The binder covered a largely helical surface of a diguanylate cyclase from Pseudomonadota. A leucine-rich helix and a neighbouring helical stretch formed the nonpolar middle of the site, with arginines at one end and residues from near the target's N-terminus along the rim. The binder itself was a helical miniprotein of 73 residues. All structures and outcomes described here were computed, and none was checked by experiment.

Target sequence: MSELFKWSPAFLTHLAEVDAQHRRLVDLINHLGSLLTEGQNVSPAEIDDARSALIAYGNTHFLDEETMFTSVGVDARHVEFHRAEHQSFIDELQGLGWTETANLAERERTVRREVSYLVNWLAYHILGVDQAMARQVRMIERGLDPREAFDADLAQRQSEVSTEPLLVALNGLLATLSERNRELAAVNRTLEQRVIERTAELERANARLHILTYEDELTGLPNRRHAVAALEALWKEARRDGTPLSVLLLDADRFKGVNDTFGHAEGDAVLKALGQRLRDSVRTSDIVCRLGGDEFLVICPRSDRAGAAHVAGKVIASRRAHINAAGQECWSGAVSVGVAEVEPDMRSAEDVLKAADRALYAAKRSGGDRVA

Starting binder: SEREAIDRMLASLQRIKDNLDDVEEIFAAARDFVEAAKGLSAEDQEKHTTLLRPILKYYLDPEYDDRIDRVFQ

This is the structural model for those sequences.
């Protein structure tokens, strides 16, 4: 960023020490401004250090000025006004909130706006009250009574075609813009809060849609839609990498009889129990899905037929009868399992499911409670 | 005259104040301010353009900084 405060001879008061201190203040302001624009990687600590240096030197400068014009004996009317302006500026500097928890980019924008405000305030102050003070000091040093020096400076300013209305107008514009920026900041805080709330609402709604779209409501397992998508993705990966992929298709033997004899609530309990049994029988990398009714699918990545048959054997061996609250055996725990491995001639996930379905049918025809 | 320059500069500042949501009008008014300031002494011209430049940078987003600087060249 170019200099915010472009120094020129127009800002000279012609009091050497005052002018030197004014140049130092301008250098500190411009340094702070440059940190915000030229080095993109400036740390918050560097910004805070530059801000602290500016505040410390500003306080010192104002105290030195007040000491000087009081010791010279400048008229009390000027002194009271001038000190009030210094105090107002110090209060403004101390009210700046650069230490807030805003993100880095927002902090930089805030600091930039506040520094630009301070630049304008300081420039207005130098061109107005500091130059009036300097003229009076010179008159007093030449022997004029301080009251007469104040009156003479005032009369001179009133008798000339003056650019003072421009200084007043520029300061008025800055005040209007400051009020507008404060208003915009309030609106932005409100909008940010709304974004946070709407984002949270959208995330919750999306998570709910995912469950409704991809999970079986009864068992919490992946549903048919999820299962088909997962199998297709793993099929493509397996063909690319040359790794095996197998599936188990299974159902609960005599499940219709459970519903017919004990009602749908008991059938639902059987399906939940079977879902848990499958989850407990498989590896972390295996995916257990409910396709609908009493049909379940297990996808076994990186498993050949023998590995998948081992998993199926674990499922068969974990057989456990389902007993209802009345002590009645509702389901024997028997399942039939069809195993299929993806083969080179298969064109889609549907082909491996068809192969598993044929194997499942064979297991059922052989009496159930078995792997085929 | 100097009085005429001051009057045009004051009108330009009022245009900015009246058009806070119109960036193009702000720039048009700022250019008119700088042009009118040529009717002042070199010292007064520099004083007042130096004051307006950081006011604009205070109000406008940083993306406008180069464009602001070009107004005061």
């Amino acid at each position: 960023m170019s200099e915010l405060f472009k120094w020129s001879p127009a800002f000279l008061t012609h009091l050497a020490e005052v002018d030197a201190q004014h140049r130092r203040l301008v250098d500190l302001i411009n340094h702070l401004g440059s940190l915000l624009t030229e080095g993109q990687n400036v740390s918050p600590a560097e910004i805070d250090d530059a801000r602290s240096a500016l505040i410390a030197y500003g306080n010192t400068h104002f105290l030195d000025e007040e000491t000087m014009f009081t010791s010279v004996g400048v008229d009390a009317r000027h002194v009271e006004f001038h000190r009030a302006e210094h105090q107002s500026f110090i209060d403004e500097l101390q009210g700046l909130g650069w230490t807030e928890t805003a993100n880095l980019a927002e902090r930089e924008r805030t600091v930039r706006r506040e520094v630009s405000y301070l630049v304008n305030w300081l420039a207005y102050h130098i061109l107005g009250v500091d130059q009036a003070m300097a003229r009076q000091v010179r008159m007093i040093e030449r022997g004029l009574d301080p009251r007469e020096a104040f009156d003479a400076d005032l009369a001179q300013r009133q008798s000339e075609v003056s650019t003072e209305p421009l200084l007043v107008a520029l300061n008025g514009l800055l005040a209007t813009l400051s009020e507008r920026n404060r208003e915009l900041a309030a609106v932005n805080r409100t909008l940010e809060q709304r974004v946070i709330e709407r984002t949270a609402e959208l995330e919750r709604a999306n998570a709910r849609l995912h469950i409704l779209t991809y999970e079986d409501e009864l068992t919490g397992l992946p549903n048919r839609r999820h299962a088909v998508a997962a199998l297709e993705a793993l099929w493509k990966e397996a063909r690319r990498d040359g790794t095996p992929l197998s599936v188990l298709l299974l159902d609960a033997d005599r499940f219709k009889g459970v519903n017919d004899t004990f009602g749908h609530a008991e059938g639902d309990a059987v399906l939940k129990a079977l879902g848990q049994r499958l989850r407990d029988s498989v590896r972390t990398s295996d995916i257990v899905c409910r396709l609908g009714g009493d049909e379940f699918l297990v996808i076994c990545p990186r498993s050949d037929r023998a590995g998948a048959a081992h998993v199926a054997g674990k499922v068969i061996a974990s057989r456990r009868a389902h007993i209802n609250a009345a002590g009645q055996e509702c389901w024997s725990g028997a399942v039939s399992v069809g195993v299929a491995e993806v083969e080179p001639d298969m064109r889609s996930a549907e082909d491996v499911l068809k192969a598993a379905d044929r194997a499942l049918y064979a297991a059922k025809r052989s009496g159930g409670d078995r792997v085929a | 005259s100097e009085r005429e320059a001051i009057d045009r500069m004051l009108a330009s500042l009022q245009r900015i104040k009246d058009n806070l949501d119109d960036v193009e009008e702000i720039f048009a008014a700022a250019r008119d301010f700088v042009e009118a300031a040529k009717g002042l002494s070199a010292e007064d011209q520099e004083k007042h353009t130096t004051l307006l430049r950081p006011i604009l940078k205070y109000y406008l987003d940083p993306e406008y900084d180069d464009r602001i600087d070009r107004v005061f060249q």

In each round, a variant was compared with the template, meaning the best design up to that point.

## Round 1: glutamine at position 48

Glutamine in place of the binder's His48 gave a far poorer predicted binder. The histidine, on the third helix, had rested against Thr163, Leu166 and Leu170 of the target. The variant could not be placed reliably, so the glutamine's contacts remained unknown. A flexible, polar amide was probably a poor substitute for a flat ring beside these leucines, and His48 was kept.

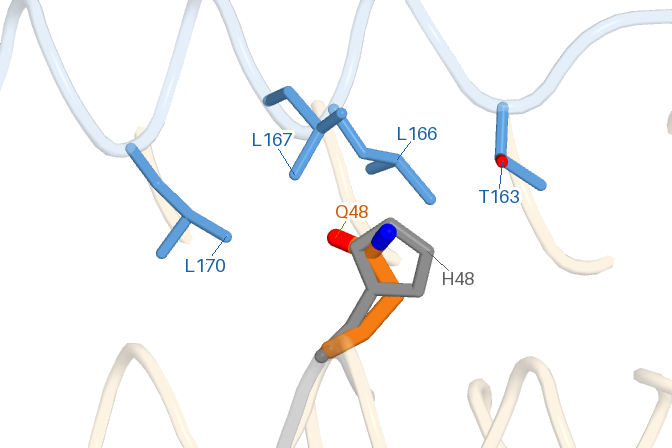
Glutamine (new side chain, orange) in place of His48 (old side chain, gray), overlaid on the template's pose, with target residues Thr163, Leu166, Leu167 and Leu170 in blue. These views use one predicted model apiece and draw its polar contacts as dashes; only those that persist from model to model count as bonds in the text.

## Round 2: isoleucine at position 47

With isoleucine in place of the binder's Lys47, the modelled interaction got weaker. This third-helix lysine had lain against the target's Ala10 and Leu127, while the variant had no dependable binding arrangement. Lysine carries a long hydrocarbon stem beneath its charge, and a shorter, branched side chain may have lacked the reach to replace it.

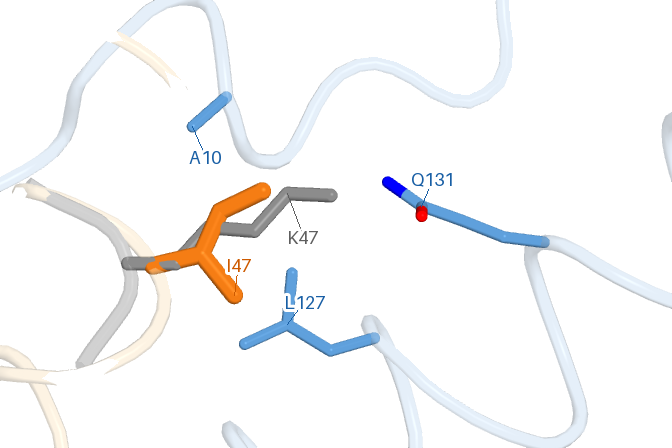
Isoleucine in place of Lys47, superimposed on the template's pose near target residues Ala10, Leu127 and Gln131.

## Round 3: phenylalanine at position 55

Phenylalanine in place of the binder's Ile55 scored far below the template. From the third helix, the isoleucine had reached the middle of the site, touching the target's Asn120, Leu170, Leu173 and Leu174. The variant's position on the target was uncertain, but a broad, rigid ring may have been hard to fit among these residues.

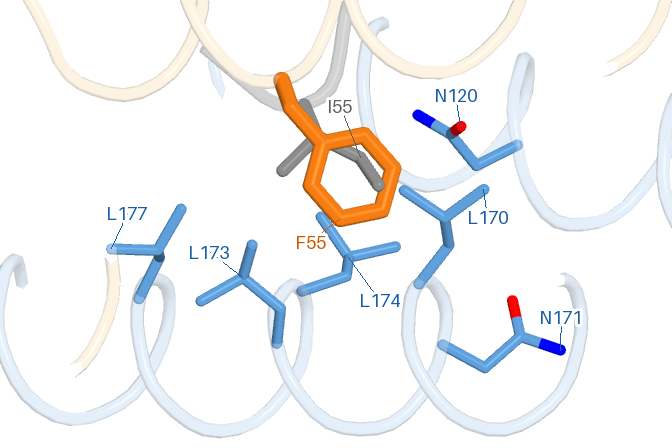
Phenylalanine in place of Ile55, with target residues including Asn120, Leu170, Leu173 and Leu174.

## Round 4: glycine at position 47

Glycine in place of the binder's Lys47 was greatly inferior by the score. No trustworthy pose emerged. Glycine has no side chain to meet the target's Ala10 and Leu127, and it also tends to destabilize helices. Either effect could explain why it cost more than isoleucine had.

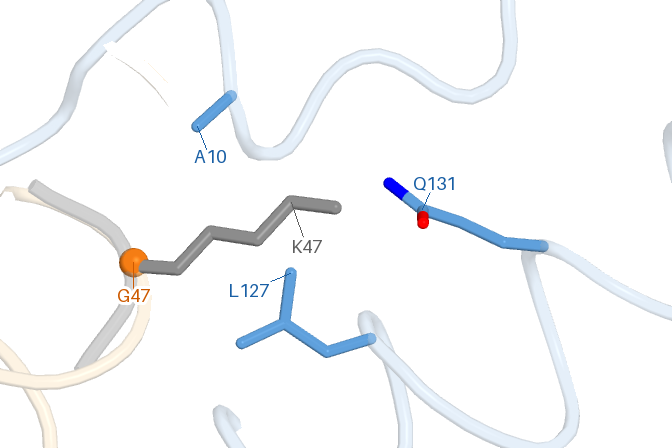
Glycine in place of Lys47, laid over the template's pose beside target residues Ala10, Leu127 and Gln131.

## Round 5: leucine at position 43

Leucine in place of the binder's Glu43 made a poorer predicted binder. The glutamate sat early in the third helix, against the target's Ala10 at the rim. Leucine might seem a natural partner for alanine, yet the variant found no convincing placement. A charged side chain perhaps suited this peripheral position because it could stay in contact with water.

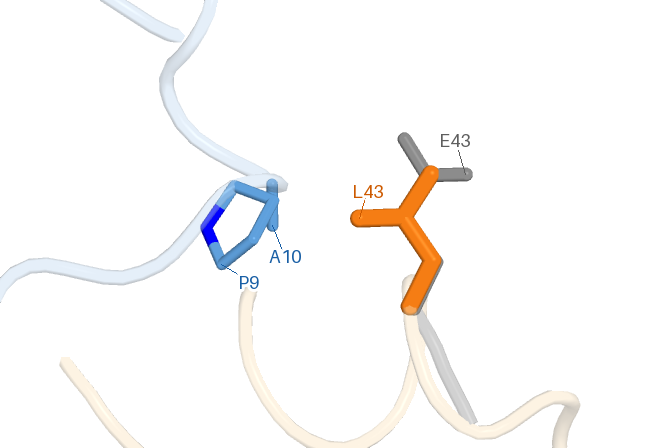
Leucine in place of Glu43, overlaid on the template's pose with target residues Pro9 and Ala10.

## Round 6: tryptophan at position 43

Tryptophan in place of the binder's Glu43 scored below the template. The modelled complex was too uncertain to show whether the ring took over the contact with the target's Ala10. Two nonpolar residues of different sizes had now lost to glutamate, suggesting that extra hydrophobic surface was unhelpful here.

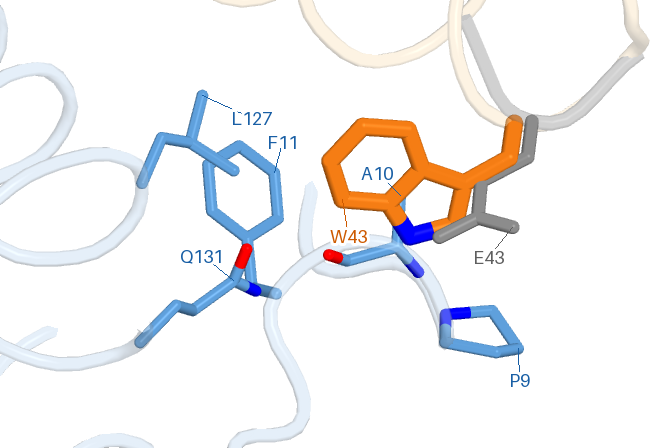
Tryptophan in place of Glu43, set on the template's pose with target residues including Ala10, Phe11 and Leu127.

## Round 7: arginine at position 46

Arginine in place of the binder's Glu46 weakened the modelled interaction. The third-helix glutamate had leaned on the target's Ser8, which the arginine only grazed. The binder's Arg53 also lost its hydrogen bond to the target's Ser2. Reversing the charge may have loosened this edge of the interface, and the starting design remained the template.

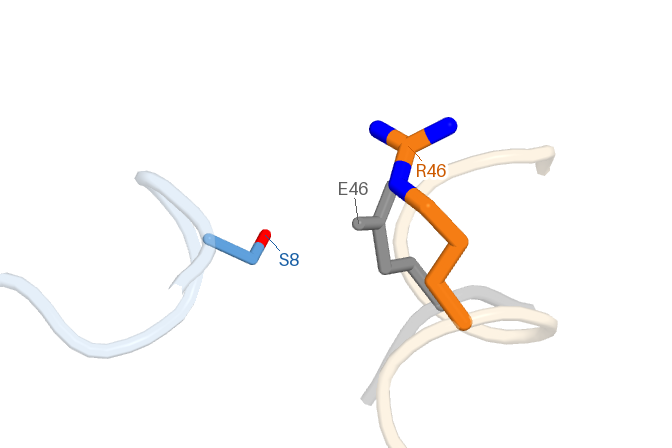
Arginine in place of Glu46, shown with the target's Ser8.

## Round 8: phenylalanine at position 52

Phenylalanine in place of the binder's Leu52 produced a better predicted binder. Both side chains met the target's Leu170 from the third helix. Elsewhere, the binder's Tyr59 gained a contact with the target's Asn181, while its Leu20 lost one with the target's Leu177. The larger ring may have filled the space beside Leu170 more fully, although the contacts alone did not settle this. Phe52 was carried forward.

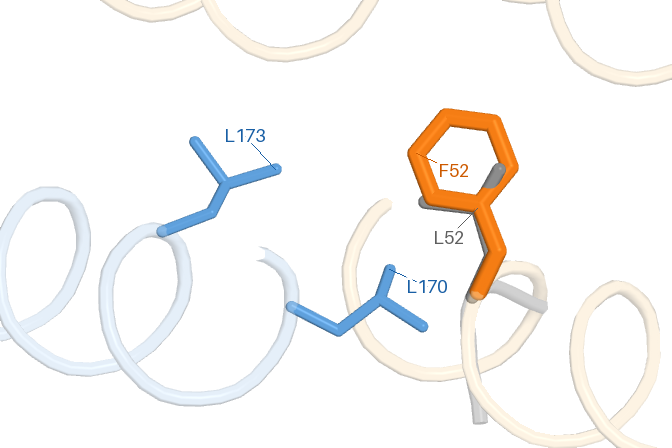
Phenylalanine in place of Leu52, beside target residues Leu170 and Leu173.

## Round 9: arginine at position 55

With arginine in place of the binder's Ile55, the modelled interaction got stronger. In this template, isoleucine had touched the target's Asn120, Leu170 and Leu173. Arginine lay along Asn120, Leu170 and Leu174, hydrogen bonding to Asn120 through both side chain and backbone, and also to the backbone of Leu170. Its flexible stem probably preserved nonpolar packing while its tip reached polar partners, which the phenylalanine tried here earlier could not have done.

The binder's Glu46 also gained a hydrogen bond to the target's Ser8, and its Phe52 picked up the target's Leu173 as its Ile16 lost that contact. Although the binder's Arg53 came near the target's similarly charged Lys6, this variant became the template.

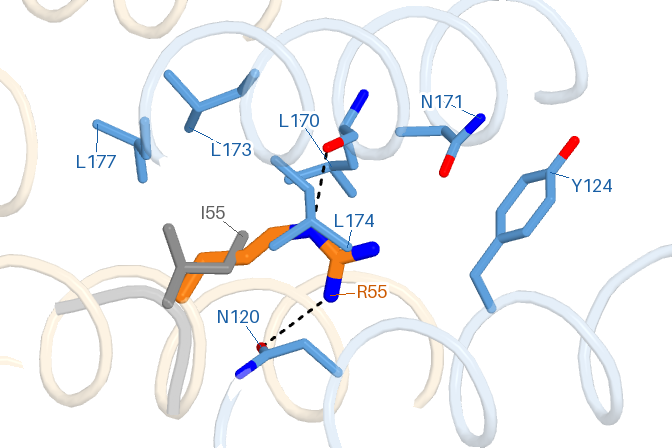
Arginine in place of Ile55, among target residues including Asn120, Leu170, Leu173 and Leu174.

## Round 10: asparagine at position 3

Asparagine in place of the binder's Arg3 was far inferior by the score. On the first helix, arginine had only brushed the target's Glu160, and asparagine made equally faint contact with Glu160 and Val161. The binder's Lys47 gained a contact with the target's Leu167, but its Glu46 lost the hydrogen bond to Ser8. These small shifts did not explain so large a drop. Lost attraction to Glu160, or asparagine's low helix propensity, may have contributed.

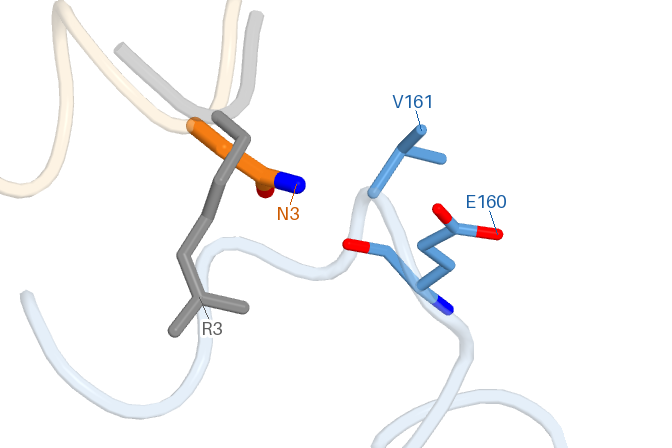
Asparagine in place of Arg3, with target residues Glu160 and Val161.

## Round 11: glutamine at position 9

Glutamine in place of the binder's Met9 yielded a much poorer predicted binder. The first-helix methionine had nestled against the target's Leu166, whereas the variant could not be positioned with any assurance. Because the two side chains are similar in length, the loss of nonpolar character was the likelier cause. Met9 stayed.

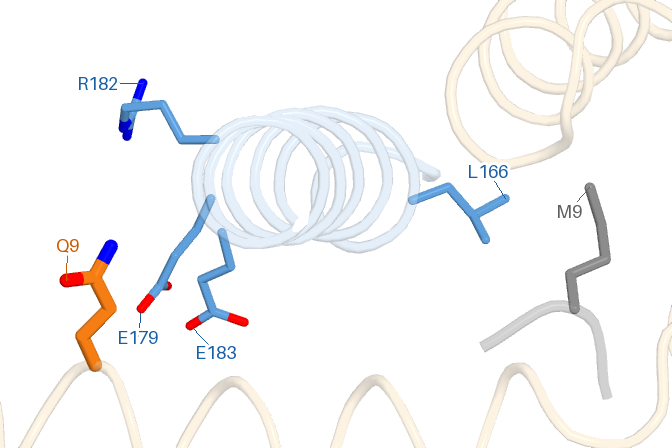
Glutamine in place of Met9, overlaid on the template's pose, with target residues Leu166, Glu179, Arg182 and Glu183.

## Round 12: phenylalanine at position 48

Phenylalanine in place of the binder's His48 scored about level with the template. It kept the contacts with the target's Thr163, Leu166 and Leu170 and added Leu167. The binder's Arg3 formed a salt bridge with the target's Glu160, while its Asp44 lost touch with Thr163. Taken with the glutamine result, this suggested that a flat ring mattered more than hydrogen-bonding ability here. The mutation was not adopted.

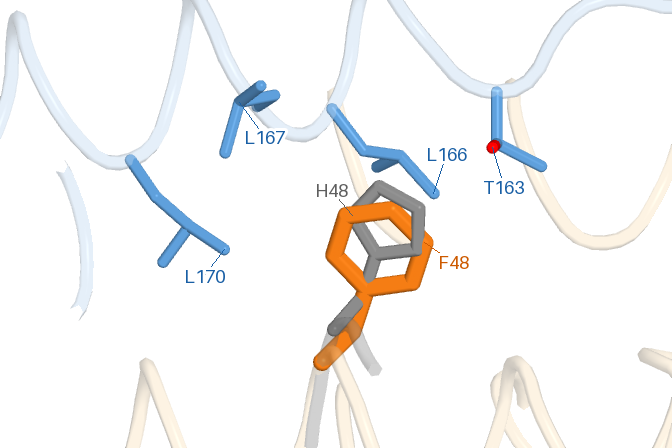
Phenylalanine in place of His48, next to target residues Thr163, Leu166, Leu167 and Leu170.

## Round 13: leucine at position 54

Leucine in place of the binder's Pro54 scored above the template. The proline had made a backbone hydrogen bond to the target's Asn120. Leucine retained it and also pressed against the target's Val119, while the binder's Arg55 gained a contact with the target's Leu173. The added packing may have helped, as may removing a proline from within the third helix. Leu54 was kept.

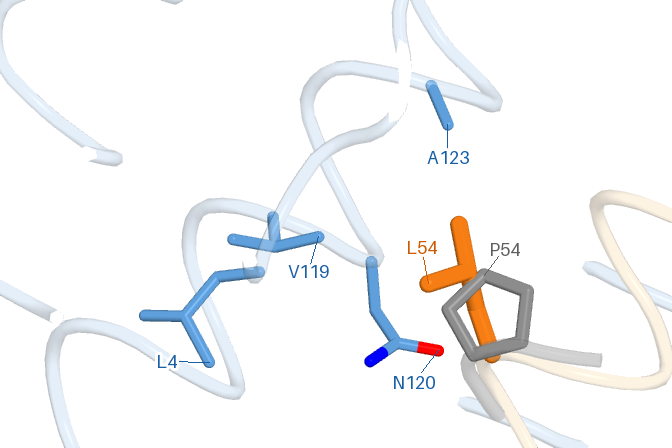
Leucine in place of Pro54, with target residues Leu4, Val119, Asn120 and Ala123.

## The best design and what the predictions favored

The best design of the series combined Phe52, Leu54 and Arg55. It was a far better predicted binder than the starting design, and its interface was modelled with confidence.

Final binder: SEREAIDRMLASLQRIKDNLDDVEEIFAAARDFVEAAKGLSAEDQEKHTTLFRLRLKYYLDPEYDDRIDRVFQ

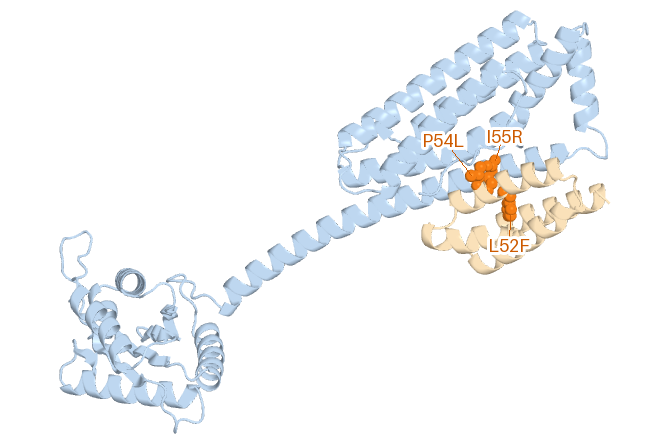
The whole final complex, with the target in pale blue, the binder in pale orange, and the binder's Phe52, Leu54 and Arg55 side chains as orange spheres.

The predictions favored nonpolar cover for the target's leucine-rich helix. The binder's Ile6, Met9, Leu10 and Leu13 supplied it from the first helix, and Leu51, Tyr58 and Tyr59 from the third. Tyr58 also hydrogen bonded to the target's Ser178, and the binder's Asp21 formed a salt bridge with the target's Arg180. Of these positions only Met9 was varied, so the others' importance rested on modelled contacts alone.

Along the binder's third helix, the preferred side chains were a flat ring at 48, phenylalanine at 52 against the target's Leu170, leucine at 54 against its Val119, and arginine at 55, which combined packing with hydrogen bonds to its Asn120 and the Leu170 backbone. Around the rim, the binder's charged Arg3, Glu43, Glu46 and Lys47 outscored every replacement tried. The predictions argued against polar amides at 3, 9 and 48, large nonpolar residues at 43, charge reversal at 46, glycine or isoleucine at 47, and a rigid phenyl ring at 55.